The target is an immunoglobulin V-set domain-containing protein from Tetraodon nigroviridis.

Target sequence: CLHRIPNYNQILWYKKSNQELQLLGYMYFNNPNIENGINATIEGDANKDKTCTLILESLDLHSSAVYFCAANTVTNTQPAYFGPGTKLTVL

Starting minibinder sequence: SKRKRVIVEKDGGRAVVLEKVDGKLPMILTDDAEKYMKEDPDIEVVYFTLKDLKKNSEKLKRELVQAIKELVGGDGDVDVKVDYDDDMFEITIN

The predicted pose of the binder on its target:
């Protein structure tokens, strides 16, 4: 995930399956945070023009979903900007 | 033997990277495709772009499917679909 929005400093990674939306984790500046029980890694930097990478460590039956990122800034009311999704189906 | 890494670049360095590590199959969503294309004597890289796949080239799609099958170990069904409207990339592994 890469954005070009000035002052946006947080990237969030989401997993959407059916009607369920799950936050996997986020990167605030260059500090990653993974939600409890999530087998994934976030690397990089969430600032403008920097690369933020999501690593799903091991695919299994429960990995079937659409994965996408969003960029925002923690300190204001501006809307989040969403990236394109990647759909994975594991049977 | 070398580990295999399959890369599908969506656009502007954005890529989906698949590889098999220690019996696991990680999936990597990155904007730094060059990092994963760097030469490594232990890794064989197979590279595709979403734009080429969107041209509906059956040959290129079959090559991608075969690369993913070799990565998985050959027993599962693999299908790849590309959604022109949403820039979505879909991989199905059985």
């Amino acid at each position: 995930c890469l954005h070009r929005i000035p002052n946006y400093n947080q990237i969030l990674w989401y997993k959407k399956s059916n009607q369920e939306l799950q936050l996997l984790g986020y990167m605030y500046f260059n500090n990653p945070n993974i939600e409890n029980g999530i087998n994934a890694t976030i690397e990089g930097d969430a600032n403008k023009d920097k690369t933020c990478t999501l690593i799903l460590e091991s695919l299994d039956l429960h990995s079937s979903a659409v994965y996408f990122c969003a960029a925002n800034t923690v300190t204001n009311t501006q809307p989040a900007y969403f990236g394109p999704g990647t759909k994975l189906t594991v049977l | 033997s070398k580990r295999k890494r399959v890369i599908v670049e969506k656009d502007g360095g954005r890529a989906v990277v698949l590889e098999k590590v220690d019996g696991k199959l990680p999936m990597i969503l990155t904007d730094d495709a060059e990092k994963y294309m760097k030469e490594d004597p232990d890794i064989e890289v197979v590279y595709f772009t979403l734009k080429d796949l969107k041209k509906n080239s059956e040959k290129l799609k079959r090559e991608l499917v075969q690369a993913i099958k070799e990565l998985v170990g050959g027993d599962g069904d693999v299908d790849v679909k590309v959604d022109y409207d949403d820039d979505m990339f879909e991989i199905t592994i059985n």

All structures and binding outcomes here are computed predictions, not measurements.

The first design changes the binder's glutamate 90 to serine, and predicted binding is stronger than at the start. Both residues pack against the target's Lys87 from the binder's last strand, so the contacts offer no clear reason for the gain. Ser90 is carried forward.

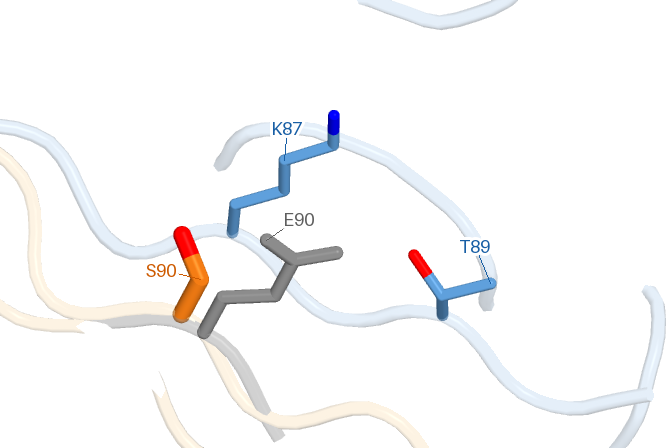
Glutamate 90 to serine near the target's Lys87 and Thr89, with the old side chain gray, the new one orange and target residues blue. Dashes in these pictures mark polar contacts in a single prediction; the text follows the consensus of the predictions, so the two can differ.

Changing proline 26 to asparagine, in the binder's third strand, is predicted to stabilize the complex. Asn26 still packs against the target's Glu57 and adds a hydrogen bond to the backbone of Ser58, which the binder's Leu25 now bonds to as well. Proline has no amide hydrogen and restricts the backbone, so removing it may help the chains pair. Asn26 stays.

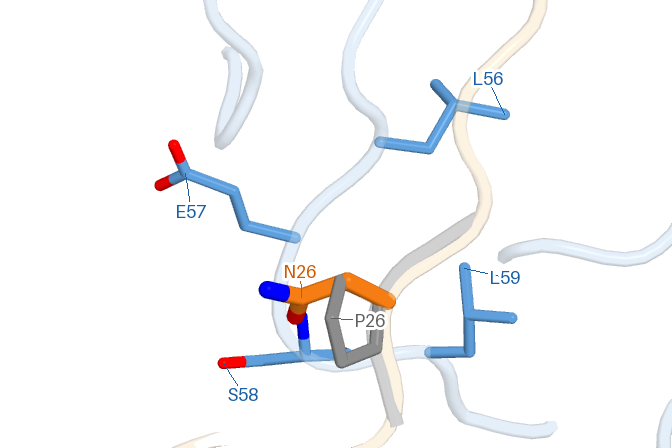
Proline 26 to asparagine beside target residues Leu56 to Leu59.

With isoleucine 91 changed to asparagine, the design is expected to fall short of the best design so far. Ile91, in the last strand, makes backbone hydrogen bonds with the target's Lys87 and Thr89. The binder now shifts, these bonds disappear, and Asn91 lies against the target's Tyr81. Asparagine's low preference for strands may contribute.

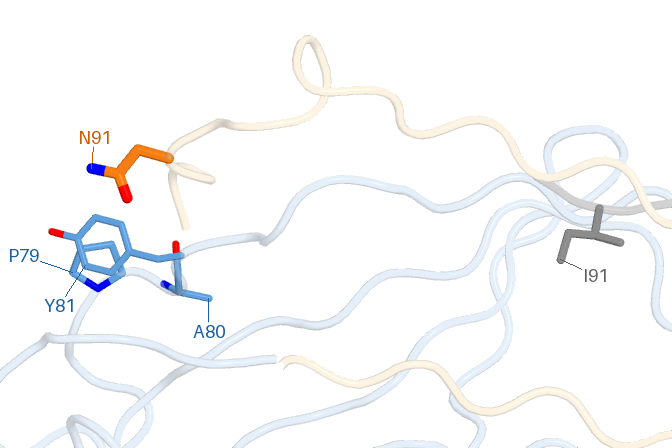
Isoleucine 91 to asparagine near the target's Pro79, Ala80 and Tyr81, with the old binder laid onto the new pose.

For isoleucine 91 to phenylalanine, the predicted effect on binding is unfavorable. The backbone bonds survive, but the binder's Met88 loses contact with the target's Val66 and Lys87. Hydrophobicity alone is apparently not enough, and the shape of isoleucine may help position this stretch. Ile91 remains.

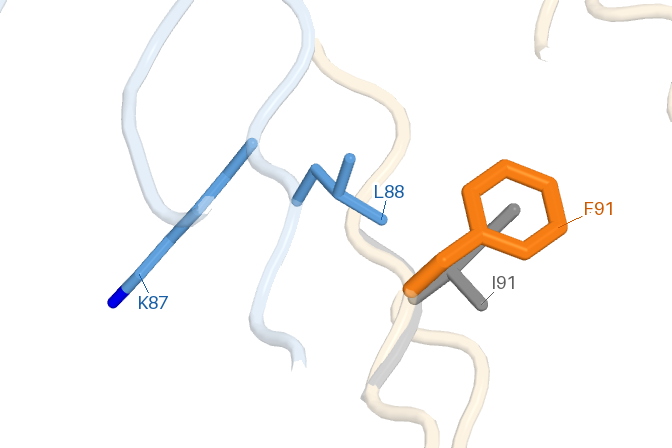
Isoleucine 91 to phenylalanine near the target's Lys87 and Leu88.

The leucine 25 to valine design probably binds as strongly as the best design so far. Val25 no longer packs against the target's Leu59 but keeps the backbone bonds to Ser58 and Leu59, which suggests that these matter more. The substitution is not kept.

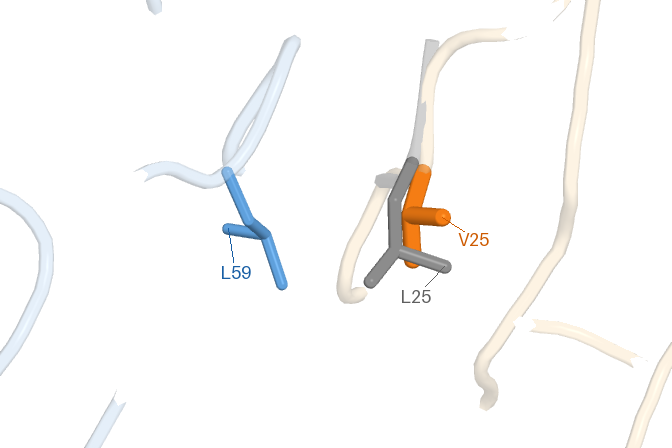
Leucine 25 to valine beside the target's Leu59.

Combining leucine 25 to methionine with isoleucine 91 to glutamine gives a far weaker predicted binder than the best design so far. Both original residues pair with the target's backbone, but the new design cannot be placed reliably, so there are no contacts to compare. Both substitutions are dropped.

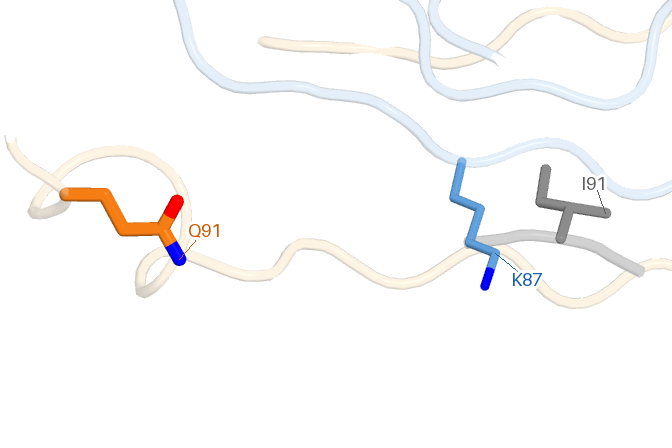
Isoleucine 91 to glutamine near the target's Lys87, with the variant laid onto the earlier design's pose.

Lysine 2 to proline plus phenylalanine 89 to leucine, against the best design so far: stronger predicted binding. Both are in binder loops. Position 2 has no lasting target contact either way, and position 89 keeps its backbone bond to the target's Lys87. The binder's Met88 moves from the target's Gly85 to Pro84, which the binder's Arg14 leaves. These small changes hardly explain the gain, and neither substitution can be credited alone. Both are carried forward.

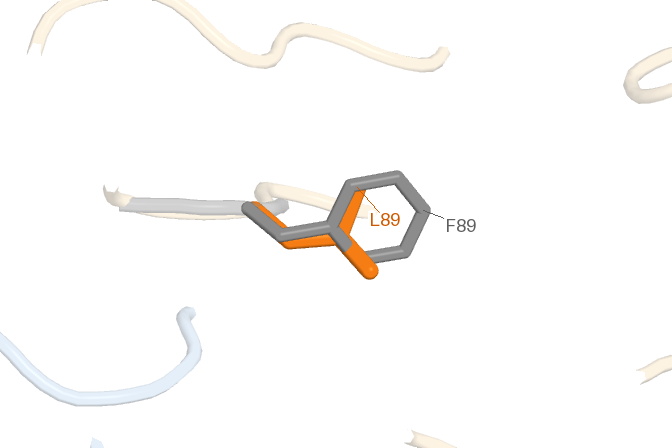
Phenylalanine 89 to leucine, with no target residue close enough to be drawn.

Methionine 27 to valine with isoleucine 91 to valine is predicted to destabilize the complex severely. From the third strand, Met27 packs against the target's Leu56, Leu59, Tyr67 and Leu88, whereas Val27 reaches only Leu59. Both positions keep their backbone bonds, while the binder's Arg14 replaces Lys10 in bonding to the target's Gly85 and Thr86. Lost hydrophobic packing is a plausible cause, though Val91 may share the blame. The pair is discarded.

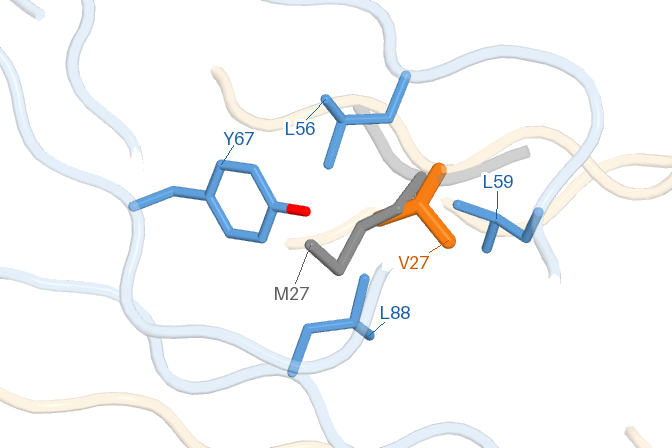
Methionine 27 to valine among the target's Leu56, Leu59, Tyr67 and Leu88.

Given leucine 29 to arginine, binding is expected to be weaker than in the best design so far. Leu29, also in the third strand, packs against the target's Trp13, Leu54 and Thr86. Arg29 gains hydrogen bonds to Thr86 and to the backbone of Tyr67 and Pro84, but loses the packing on Leu54. The new bonds probably cannot make up for that loss and for putting a charge in a greasy site. Leu29 stays.

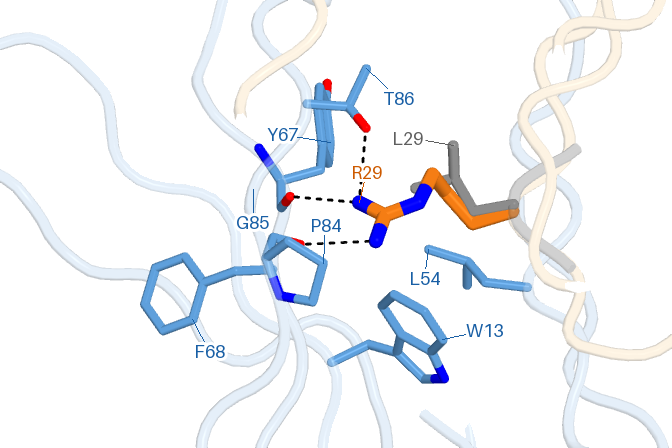
Leucine 29 to arginine, with target residues including Trp13, Leu54, Tyr67, Pro84 and Thr86.

For leucine 29 to valine together with isoleucine 93 to valine, the prediction is strongly unfavorable. Val29 still touches the target's Trp13 but not Leu54 or Thr86. In the last strand, Val93 keeps the backbone bond to the target's Leu91 and loses the one to Thr89. The binder's Met27 also leaves the target's Tyr67, and its Ile91 stops bonding to Lys87. Both strands seem to loosen, and neither substitution is kept.

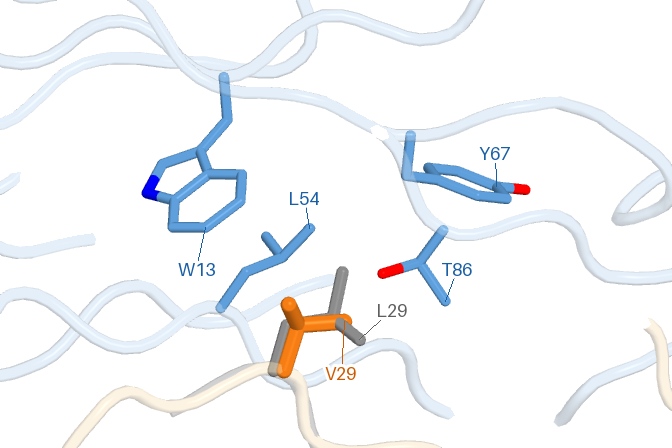
Leucine 29 to valine near the target's Trp13, Leu54, Tyr67 and Thr86.

The glycine 12 to asparagine design probably binds about as well as the best design so far. This binder loop position makes no consistent target contact with either residue, which fits the result. Gly12 is retained.

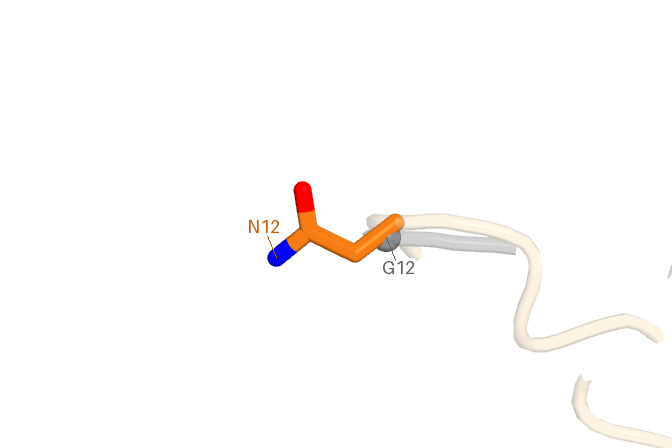
Glycine 12 to asparagine, with no target residue near enough to show.

Set against the best design so far, methionine 88 to valine with isoleucine 91 to leucine makes a weaker predicted binder. The shorter Val88 keeps the target's Lys87 but loses Pro84, and the binder's Leu91 bonds to Thr89 but no longer to Lys87. The binder's Lys10 and Val16 also let go of the target's Thr86. Either substitution could be responsible, and both are dropped.

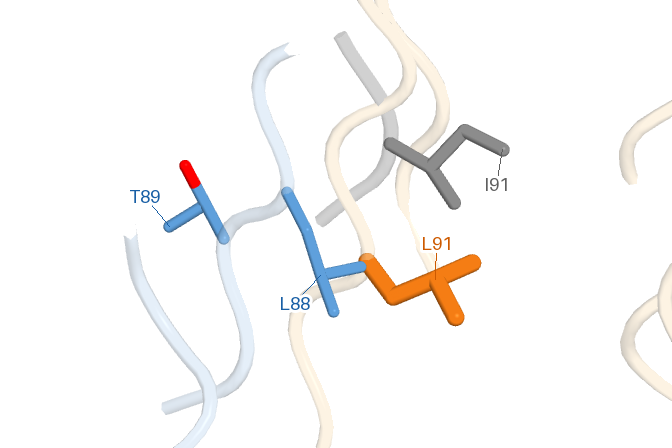
Isoleucine 91 to leucine near the target's Leu88 and Thr89, with the old binder laid onto the new pose.

Methionine 27 to isoleucine, compared with the best design so far: much weaker predicted binding. Ile27 keeps the backbone bond to the target's Leu56 and packs against Leu56, Leu59 and Leu88, but, like valine, misses Tyr67. The site seems to need methionine's long, flexible chain, which a residue branched near the backbone cannot imitate. Met27 stays.

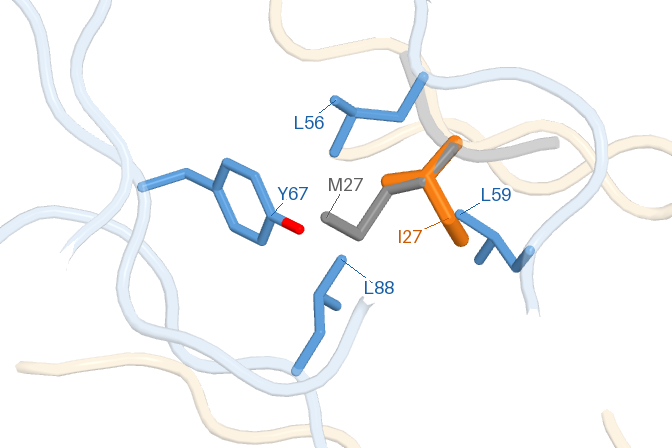
Methionine 27 to isoleucine among the target's Leu56, Leu59, Tyr67 and Leu88.

Leucine 25 to methionine on its own leaves the predicted stability of the complex about unchanged, and is not adopted. Met25 keeps the backbone bonds to the target's Ser58 and Leu59 and the packing on Leu59. This points to Gln91 as the likelier problem in the earlier pairing, although the background has since changed slightly.

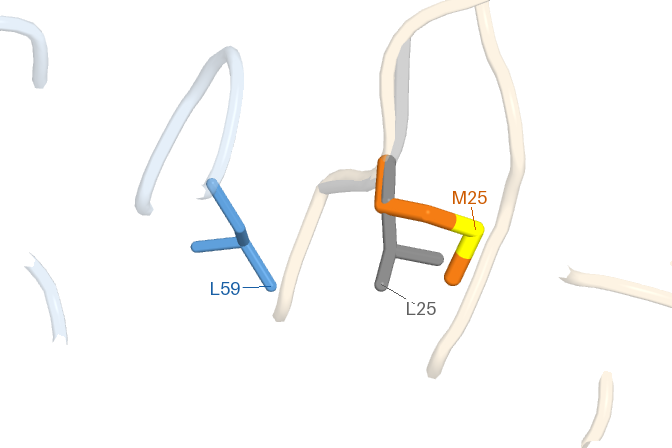
Leucine 25 to methionine beside the target's Leu59.

With leucine 29 to valine alone, the design is expected to bind less well than the best design so far, and Leu29 is kept. Val29 retains the backbone bond to the target's Leu54 and the contact with Trp13, but appears too short to pack against Leu54 and Thr86. The drop is smaller than when Val93 accompanied it, suggesting that shortening the binder's Ile93 added a cost.

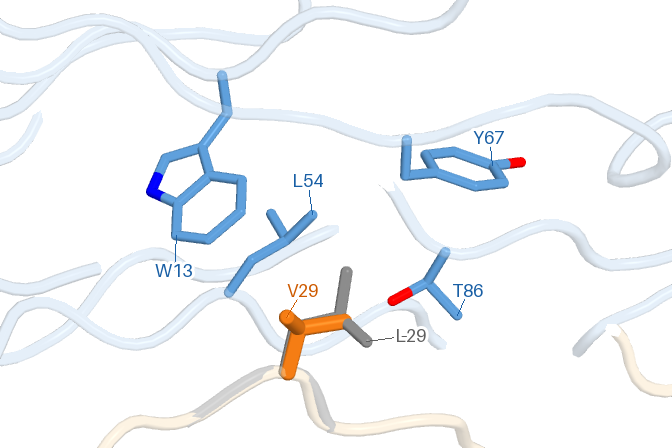
Leucine 29 to valine on its own, near the target's Trp13, Leu54, Tyr67 and Thr86.

For aspartate 32 to valine with isoleucine 91 to tryptophan, the predicted effect is very unfavorable. The binder's loop residue Asp32 only grazes the target's Thr51, and Val32 packs against it. Trp91 keeps its backbone bonds, but the binder's Lys10 loses the target's Gly85 and Thr86, and Val16 loses Thr86. The bulky ring may disturb the binder's sheet, though the two effects cannot be separated. Neither is carried forward.

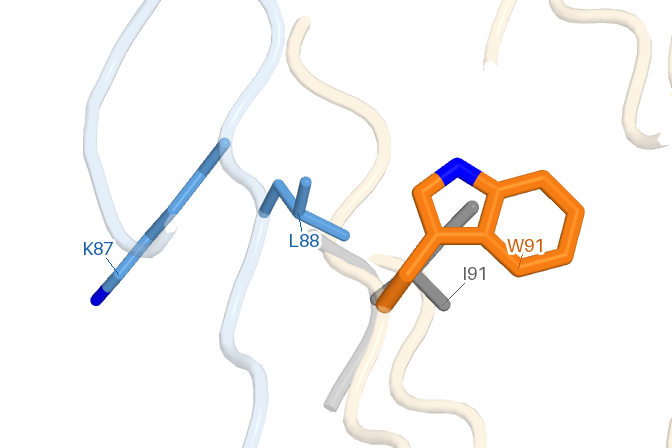
Isoleucine 91 to tryptophan near the target's Lys87 and Leu88.

The best design overall combines lysine 2 to proline, proline 26 to asparagine, phenylalanine 89 to leucine and glutamate 90 to serine. It is predicted to bind far better than the start, with a confidently modelled interface.

Final sequence: SPRKRVIVEKDGGRAVVLEKVDGKLNMILTDDAEKYMKEDPDIEVVYFTLKDLKKNSEKLKRELVQAIKELVGGDGDVDVKVDYDDDMLSITIN

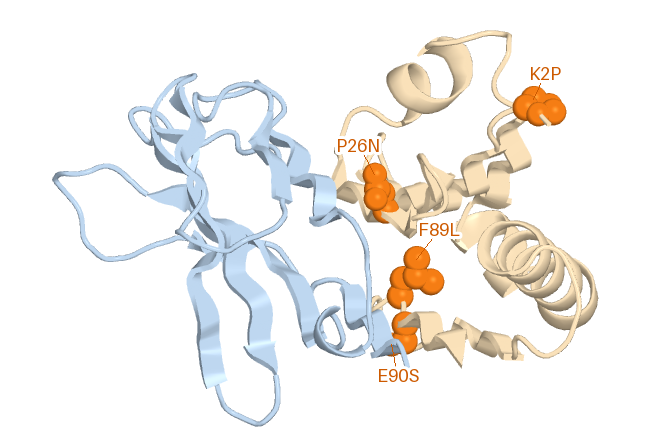
The final complex, with the target pale blue, the binder pale orange and side chains that differ from the start as orange spheres.

For this target, the predictions favor backbone pairing along two stretches: binder residues 25 to 29 with the target's Leu54 to Leu59, and binder residues 89 to 93 with the target's Lys87 to Leu91. The hydrophobic surface between them prefers a long, flexible methionine at binder position 27, reaching the target's Tyr67, and leucine at 29, covering Trp13, Leu54 and Thr86. Isoleucine is favored at 91, where every design with a replacement fares worse, and probably at 93.

Asparagine is preferred to proline at 26, and serine to glutamate at 90. Position 25 tolerates leucine, valine or methionine, while Pro2 and Leu89 are supported only as a pair. The predictions argue against valine or isoleucine at 27, valine or arginine at 29, and polar or aromatic residues at 91.